Scientist: The target is a bacterial antibiotic biosynthesis monooxygenase, with this sequence: MSEQKVDVVAHLNAKPGCEDQLRRVLESFVGPTRQEDGCIRYDLFVDLDHPNRFTFIEEWASRNALEKHGQSAHIQEGRKHFPDLLGDPAWVQVAVRIL

The starting binder is this nanobody: QVQLQESGGGLVQAGGSLRLSCAASGQTLGVTNMGWFRQAPGKEREFVALINLYFDITYYADSVQGRFTISRDNAETTVYLQMNSLKPEDTAVYYCAAGSGRGGLTPSAVDYWGQGTQVTVSS

The predicted pose of the binder on its target:
């Protein structure tokens, strides 16, 4: 497995009227995720002007750590809410730092 | 540097079922959305189904909702399209599509395409 750190930028947009509920679900990810092995950064943002637009900025110690994160119980539980709350498919970029 | 390989197409009678597979190979960590588009003769390529692999969320075109199910293999970067209650209008070449989900559900937003697999539904 690669030991190279990976970064993630994930954009999620709430359906109209679901902004607060989506926010609560996404906020529930932060504490447990920061306790996962290999989680270096896990920060949640809301767009300055658009309260329906949320972004995670993440840093993981390895590809394996990121893969295990996706299988974690708290992520799997939270994603059950997404069909009712997300308006568009999430845009998720997985990247490596180059500078 | 992602290659997509479709399989499972064929000829089926109306009301029947088919299961398509798409296996992704190469540098697949950045493939966070996979799905299917289709193209009938003389028509533009249209969205069928998508799964976000990061959040495990599925999306369907209205025309296939309730008949088609997209799923994935947890151990590999492979997605499946279970197509039930097939109709002659489902006849098309089905293309696997993959990328980061940027740009939504249009063909121009797709980063990687498969070669396509023919599905023919006879009346």
């Amino acid at each position: 497995m690669s030991e190279q750190k990976v970064d993630v930028v994930a954009h999620l947009n709430a359906k109209p009227g679901c902004e607060d509920q989506l926010r609560r679900v996404l906020e529930s990810f932060v504490g447990p995720t920061r306790q996962e092995d290999g989680c270096i950064r896990y920060d949640l943002f809301v767009d300055l002007d658009h309260p329906n637009r949320f972004t995670f900025i993440e840093e993981w110690a390895s590809r394996n750590a990121l893969e295990k994160h996706g299988q974690s119980a708290h992520i799997q539980e939270g994603r059950k809410h997404f069909p009712d709350l997300l308006g568009d498919p999430a845009w998720v970029q997985v990247a490596v730092r180059i500078l | 540097q992602v290659q997509l390989q479709e399989s499972g197409g064929g000829l089926v009678q109306a009301g029947g079922s088919l299961r398509l597979s798409c296996a992704a190979s190469g540098q697949t960590l950045g493939v966070t959305n996979m799905g299917w588009f289709r193209q009938a003769p003389g028509k533009e390529r249209e969205f069928v189904a998508l799964i976000n692999l990061y959040f495990d969320i599925t999306y369907y075109a209205d025309s296939v909702q309730g008949r088609f199910t997209i799923s994935r293999d947890n151990a590999e970067t492979t997605v499946y399209l279970q197509m039930n209650s097939l109709k002659p209008e489902d006849t098309a070449v089905y293309y696997c599509a993959a990328g980061s989900g940027r740009g939504g559900l249009t063909p121009s937003a797709v980063d990687y395409w498969g070669q396509g697999t023919q599905v023919t539904v006879s009346s």

How does it sit on the target?

Colleague: The structures and binding effects are all model predictions, so experiments might show something different. Numbering is sequential along each chain, not by an antibody scheme.

In the binder's CDR2, F55 lies among the target's hydrophobic A10, L12, F82, A90 and V92. Binder Y54 rests against target V8, L66 and V92 and hydrogen-bonds to E58, while binder D56 forms a salt bridge with target R79. The binder's T32, N33, N52, Y59 and S100 hydrogen-bond to the target backbone at D88, A90 or V92. In CDR1, L29 leans on target R63 and V94.

Scientist: What does I to L at binder position 57 do?

Colleague: Predicted affinity is about the same, so the starting design remains the incumbent. Leucine keeps the contact with target F82 and adds P83 and L86, but binder D56 loses its salt bridge to target R79. The gain and loss may cancel.

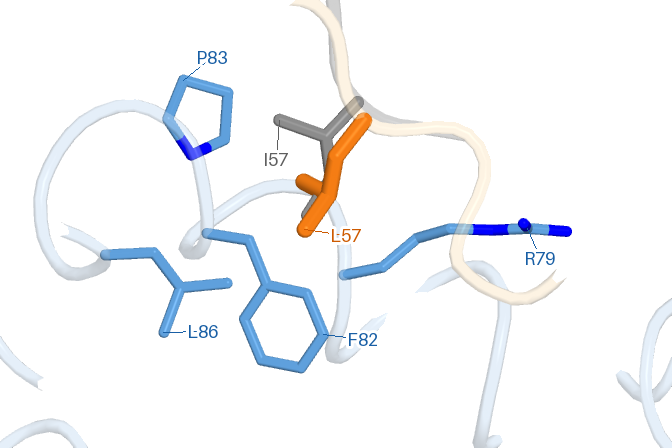
I to L at position 57, with the old side chain gray, the new one orange, and target R79, F82, P83 and L86 blue. Only one of the repeated predictions is pictured each time, with dashes for its possible hydrogen bonds; the description keeps to bonds found in a majority of the models.

Scientist: How about L to Q at position 29, N to V at 52 and Y to N at 59?

Colleague: That mutant is predicted to bind more weakly, and its placement is uncertain. Valine cannot reproduce N52's side-chain hydrogen bonding to the target's A90 backbone, and the other changes put polar groups where the binder packs against target V94 and P89. Any of them could contribute.

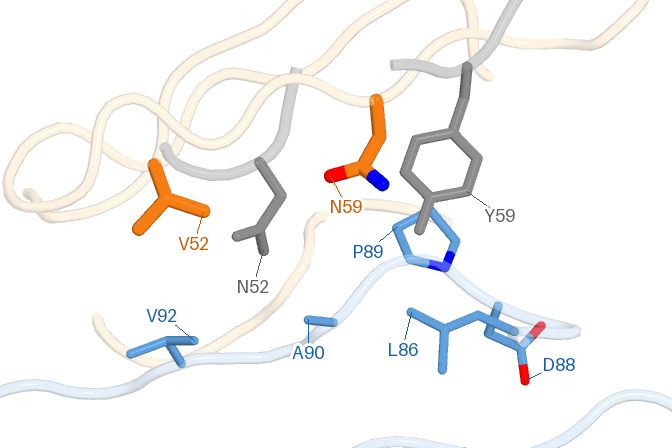
Y to N at position 59 and N to V at 52, with target D88, P89, A90 and V92.

Scientist: And L to G at position 29, G to S at 30 and F to L at 55?

Colleague: Predicted affinity is much lower, with no reliable pose. Binder G30 only grazes target V94, whereas L29 packs against it and F55 occupies the hydrophobic patch. Shrinking those side chains plausibly costs packing, though the effects cannot be separated.

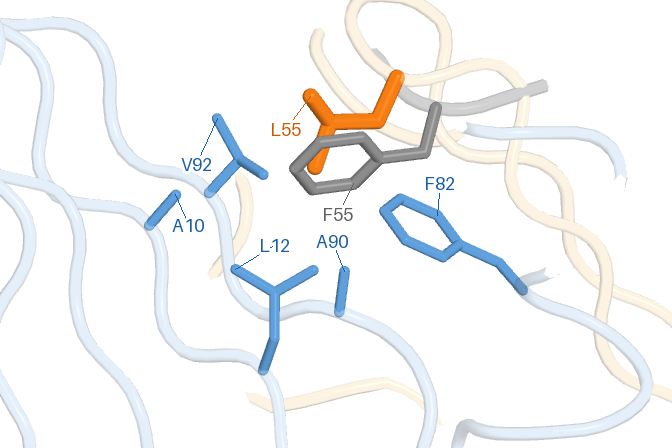
F to L at position 55, with target A10, L12, F82, A90 and V92.

Scientist: What about Y to W at position 54, Y to L at 59 and G to S at 101?

Colleague: The modelled interface deteriorates sharply, leaving no dependable arrangement. The tyrosines hydrogen-bond to target E58 and the D88 backbone, and both replacements lack their hydroxyl, which may matter. Binder G101 only brushes target A90 and W91.

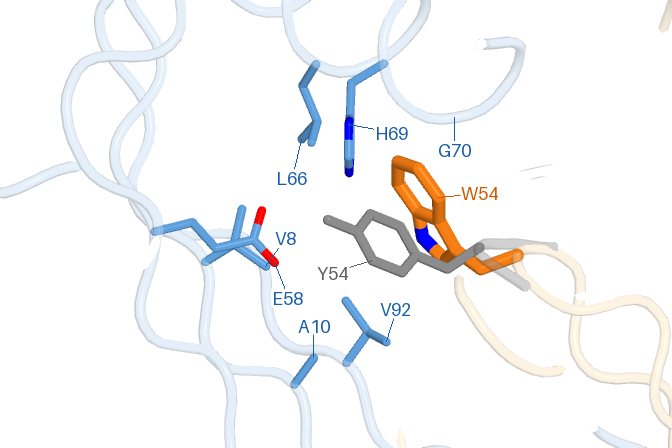
Y to W at position 54, with target V8, E58, L66 and V92.

Scientist: Suppose we take Y to A at position 54, F to Q at 55 and Y to M at 59?

Colleague: The combination is computed to be strongly unfavorable. The new contacts are uncertain, but the rings that cover target V8, L12, F82 and P89 are gone, probably taking much of the hydrophobic packing with them.

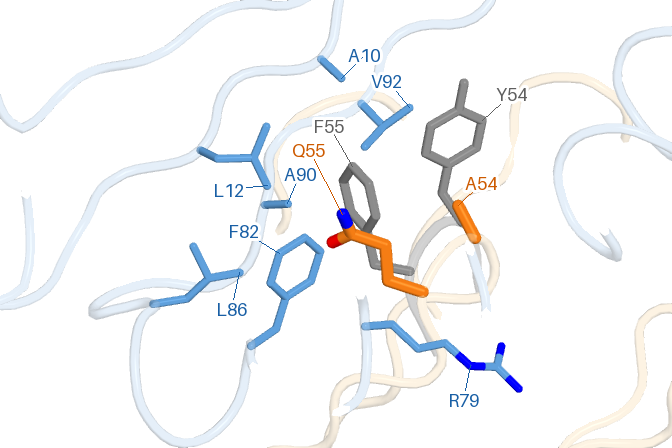
F to Q at position 55 and Y to A at 54, laid onto the earlier design's pose, with target A10, L12, F82 and V92.

Scientist: What does A to G at position 109 give?

Colleague: Predicted affinity is higher, and this mutant becomes the incumbent. Neither residue at this CDR3 position touches the target consistently, so contacts do not explain the gain. Glycine might let the loop settle more easily.

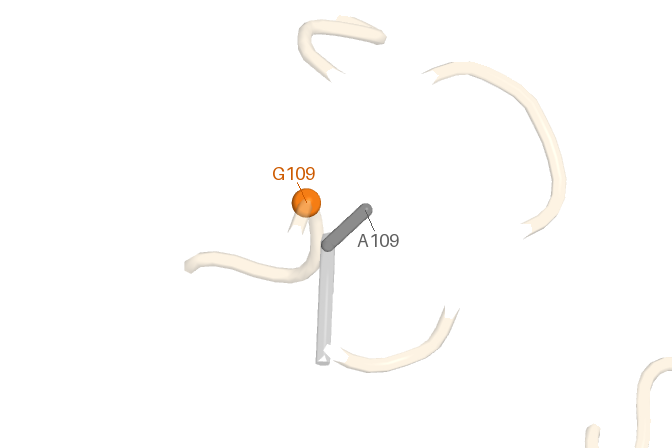
A to G at position 109, with no target residue close enough to draw.

Scientist: Then F to Y at position 55, S to Q at 100 and G to K at 101?

Colleague: It is predicted to bind far more weakly and cannot be placed with confidence. In the incumbent, S100 hydrogen-bonds to target W91 and the V92 backbone. Longer side chains at 100 and 101 could disturb that close approach, but this mutant cannot separate them from the added hydroxyl at 55.

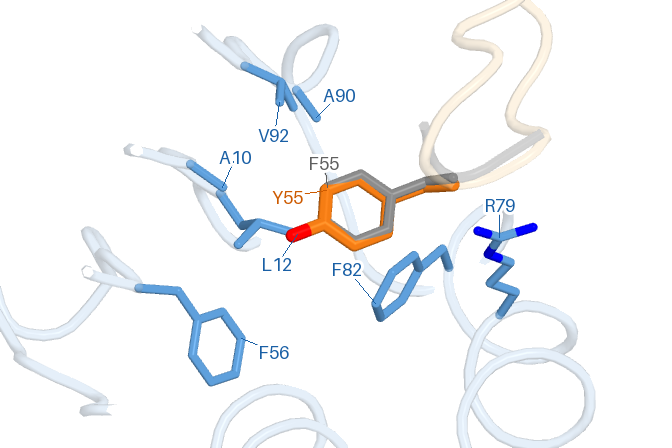
F to Y at position 55, with target A10, L12, R79 and F82.

Scientist: And G to F at position 99?

Colleague: On this incumbent, the change is computed to be highly unfavorable, with no trustworthy pose. G99 has no stable target contact to lose, so the cause may be indirect, such as a bulky ring rearranging CDR3.

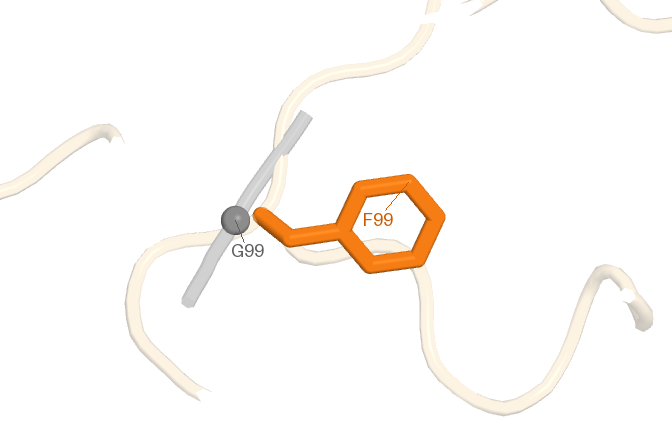
G to F at position 99, with no target residue near enough to show.

Scientist: How do L to H at position 29, F to K at 55 and L to V at 105 fare?

Colleague: Predicted affinity is far lower, and the binding geometry is unresolved. Lysine would bring a charge into the patch around target L12 and F82, which is generally costly. The other changes may also weaken packing on target V94 and P89.

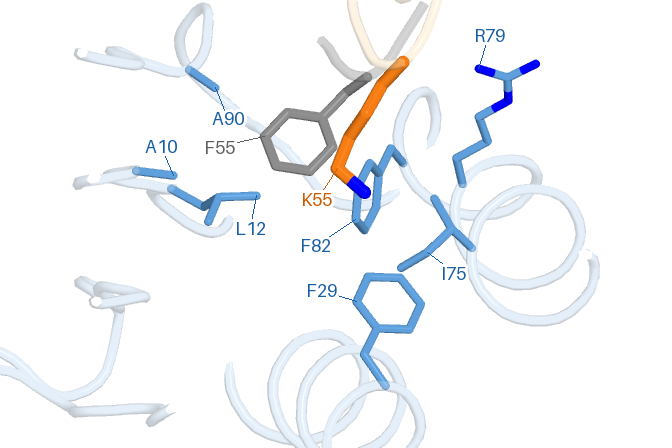
F to K at position 55, laid onto the earlier design's pose, with target A10, L12, R79 and F82.

Scientist: What about G to R at position 103?

Colleague: Predicted binding is essentially unchanged, and the incumbent stays. Neither glycine nor arginine holds a contact with the target here.

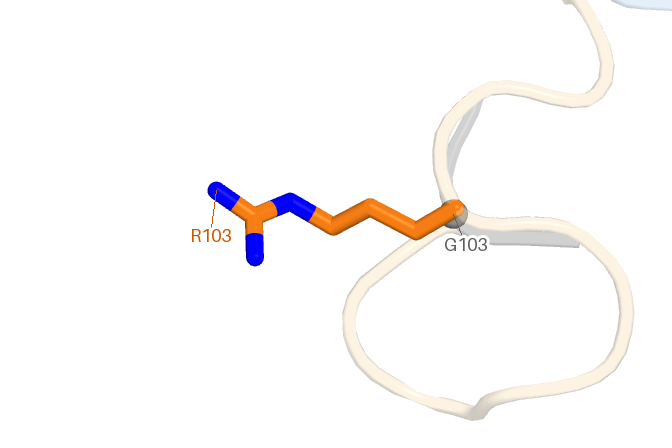
G to R at position 103, with no target residue within drawing range.

Scientist: And Q to E at position 27, L to Y at 29 and R to A at 102?

Colleague: The modelled interface deteriorates severely, with no clear pose. Alanine removes the long side chain lying against target W91, and tyrosine alters the surface meeting target R63 and V94. Binder Q27 only skims R63. Which change matters most is unclear.

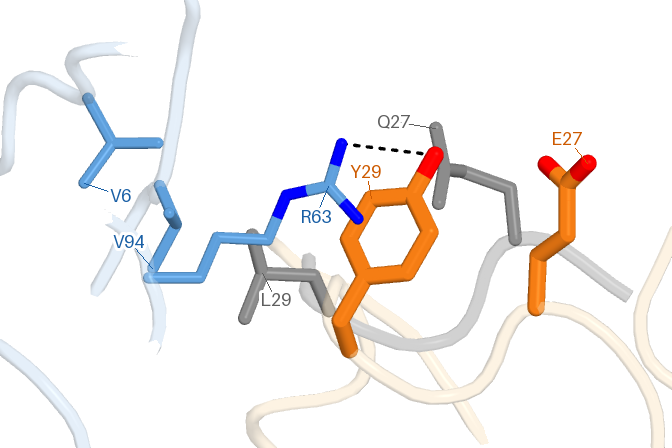
L to Y at position 29 and Q to E at 27, with target V6, R63 and V94.

Scientist: What does F to Y at position 55 do alone?

Colleague: This mutant is predicted to bind more tightly, so Y55 joins G109 in the incumbent. The ring still meets target L12, F82 and A90 but no longer A10 or V92, and no new hydrogen bond appears, so the contacts leave the gain unexplained. It does suggest that the earlier loss with Y55 involves the accompanying changes at 100 and 101.

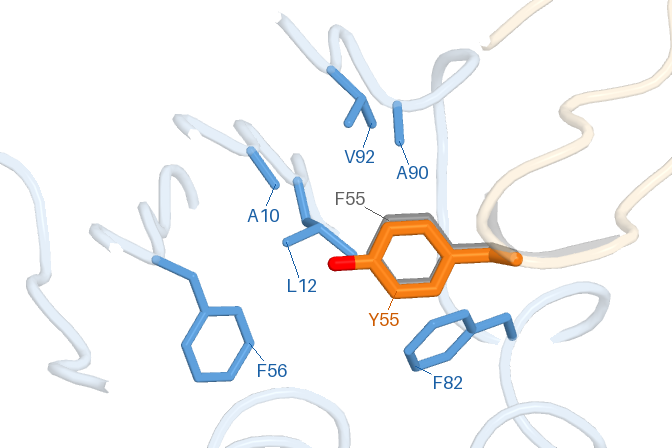
F to Y at position 55, with target A10, L12, F82, A90 and V92.

Scientist: How about Q to W at position 27?

Colleague: Predicted affinity is lower, so Q27 stays. Neither residue engages the target steadily in this background, and the contacts offer no explanation.

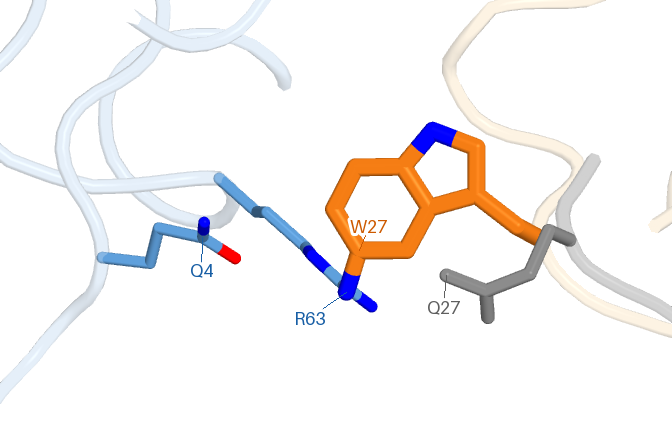
Q to W at position 27, with target Q4 and R63.

Scientist: And L to F at position 29, Y to R at 54 and Y to W at 55?

Colleague: The modelled interface improves, and all three changes enter the incumbent. Binder F29 keeps target R63 and V94 and also reaches L66 and E67 on the helix. Binder R54 gives up tyrosine's packing and trades its hydrogen bond for a salt bridge with target E58. The larger ring of W55 keeps target L12, F82 and A90 and adds R79 and V92, while its backbone hydrogen-bonds to R79. Each looks chemically suitable, but none can take the credit alone.

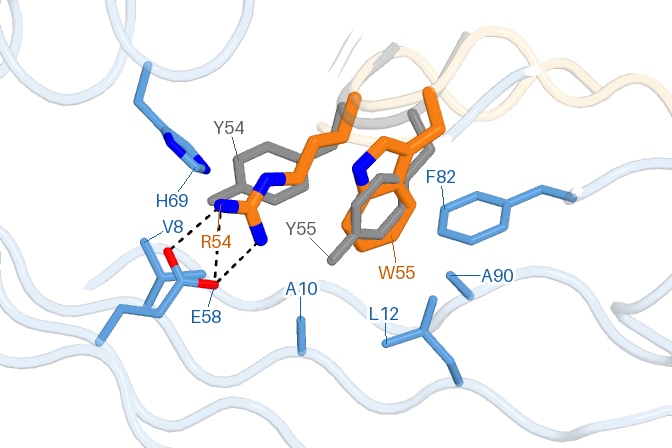
Y to W at position 55 and Y to R at 54, with target L12, E58, F82 and A90.

Scientist: What about I to L at position 57, G to F at 99 and G to R at 103 together?

Colleague: The set is computed to be unfavorable and is not kept. Binder L57 adds target P83 to its F82 contact, binder R103 meets target W91, and F99 finds no steady partner. However, binder S100 loses its hydrogen bonds to target W91 and V92, which may outweigh the added packing.

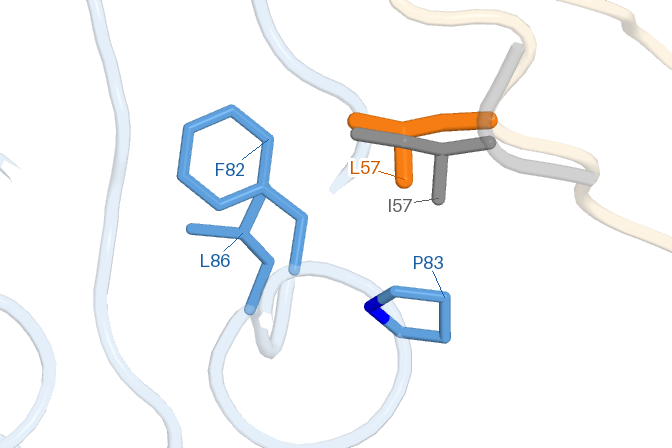
I to L at position 57, with target F82, P83 and L86.

Scientist: And G to F at position 99 alone, on this incumbent?

Colleague: Predicted affinity is about level, so G99 stays. Binder F99, N33 and L50 now pack against target W91, and binder W55 reaches target A10. That may offset the loss of S100's hydrogen bonds and of R102's contact with target W91. Given its large predicted cost earlier, this change appears to depend on the surrounding sequence.

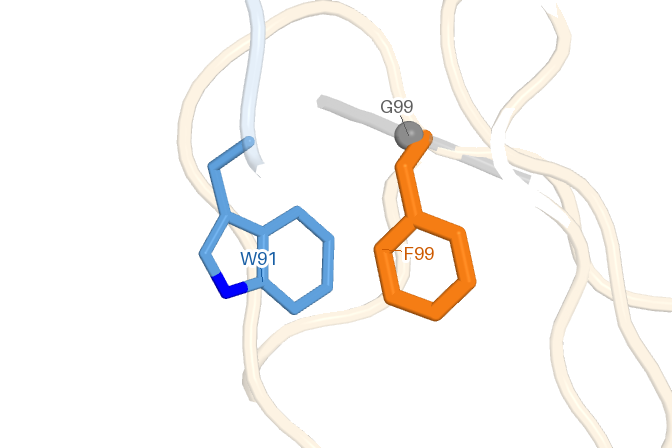
G to F at position 99, with target W91.

Scientist: What does R to E at position 54 do?

Colleague: The mutant is predicted to bind much more weakly, without a credible pose. A negative side chain replaces the positive partner of target E58, so repulsion probably replaces the salt bridge.

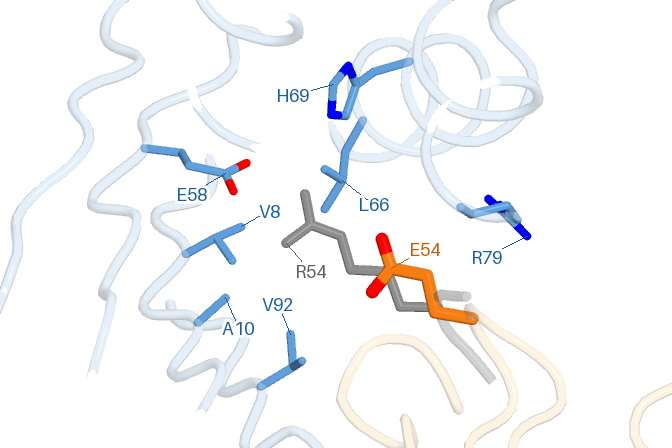
R to E at position 54, with target V8, E58, L66 and H69.

Scientist: And F to Y at position 29?

Colleague: Predicted affinity is much lower. Tyrosine retains target R63 but loses L66, E67 and V94, and new packing of binder D56 against target R79 does not compensate. The hydroxyl may fit poorly on this partly hydrophobic surface and displace the ring.

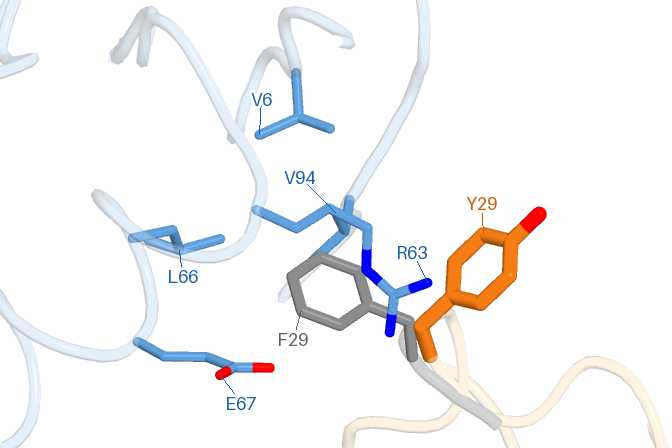
F to Y at position 29, with target R63, L66, E67 and V94.

Scientist: Which design is best overall?

Colleague: The one combining L to F at position 29, Y to R at 54, F to W at 55 and A to G at 109. Its predicted affinity is much higher than the starting design's, and its interface is modelled with confidence. Its sequence is: QVQLQESGGGLVQAGGSLRLSCAASGQTFGVTNMGWFRQAPGKEREFVALINLRWDITYYADSVQGRFTISRDNAETTVYLQMNSLKPEDTAVYYCAAGSGRGGLTPSGVDYWGQGTQVTVSS

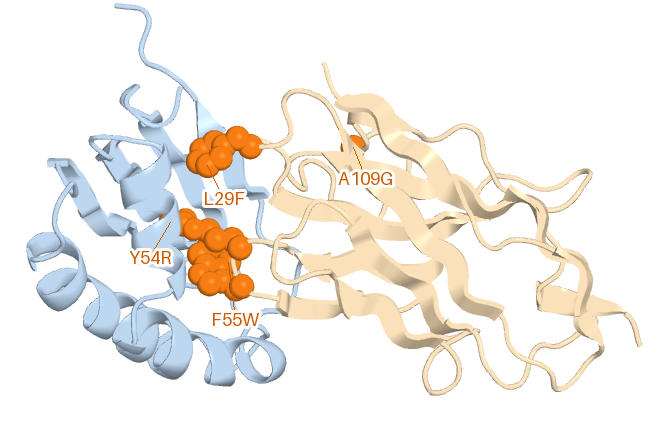
The whole final complex, with the target pale blue, the binder pale orange and side chains that differ from the start as orange spheres.

Scientist: So what does this target want from a binder?

Colleague: The predictions favor an aromatic ring at binder position 55, against target L12, F82 and A90. Tyrosine does better than phenylalanine there, and the best design has tryptophan, together with a positive arginine at 54 facing target E58 and a nonpolar phenylalanine at 29 spanning target L66 and V94. They also favor glycine at 109, for reasons the contacts do not reveal.

The best design keeps the binder's polar T32, N33, N52, Y59 and S100 bonded to the target backbone from D88 to V92, and its acidic D56 paired with target R79.

The predictions argue against a negative charge at 54, tyrosine at 29 and tryptophan at 27. Less certainly, since the evidence comes from combined changes, they disfavor losing the ring at 55 or enlarging 100 and 101. Added bulk at 99 or 103 brings no predicted gain, and neither does extra packing that costs the S100 hydrogen bonds or the D56 salt bridge.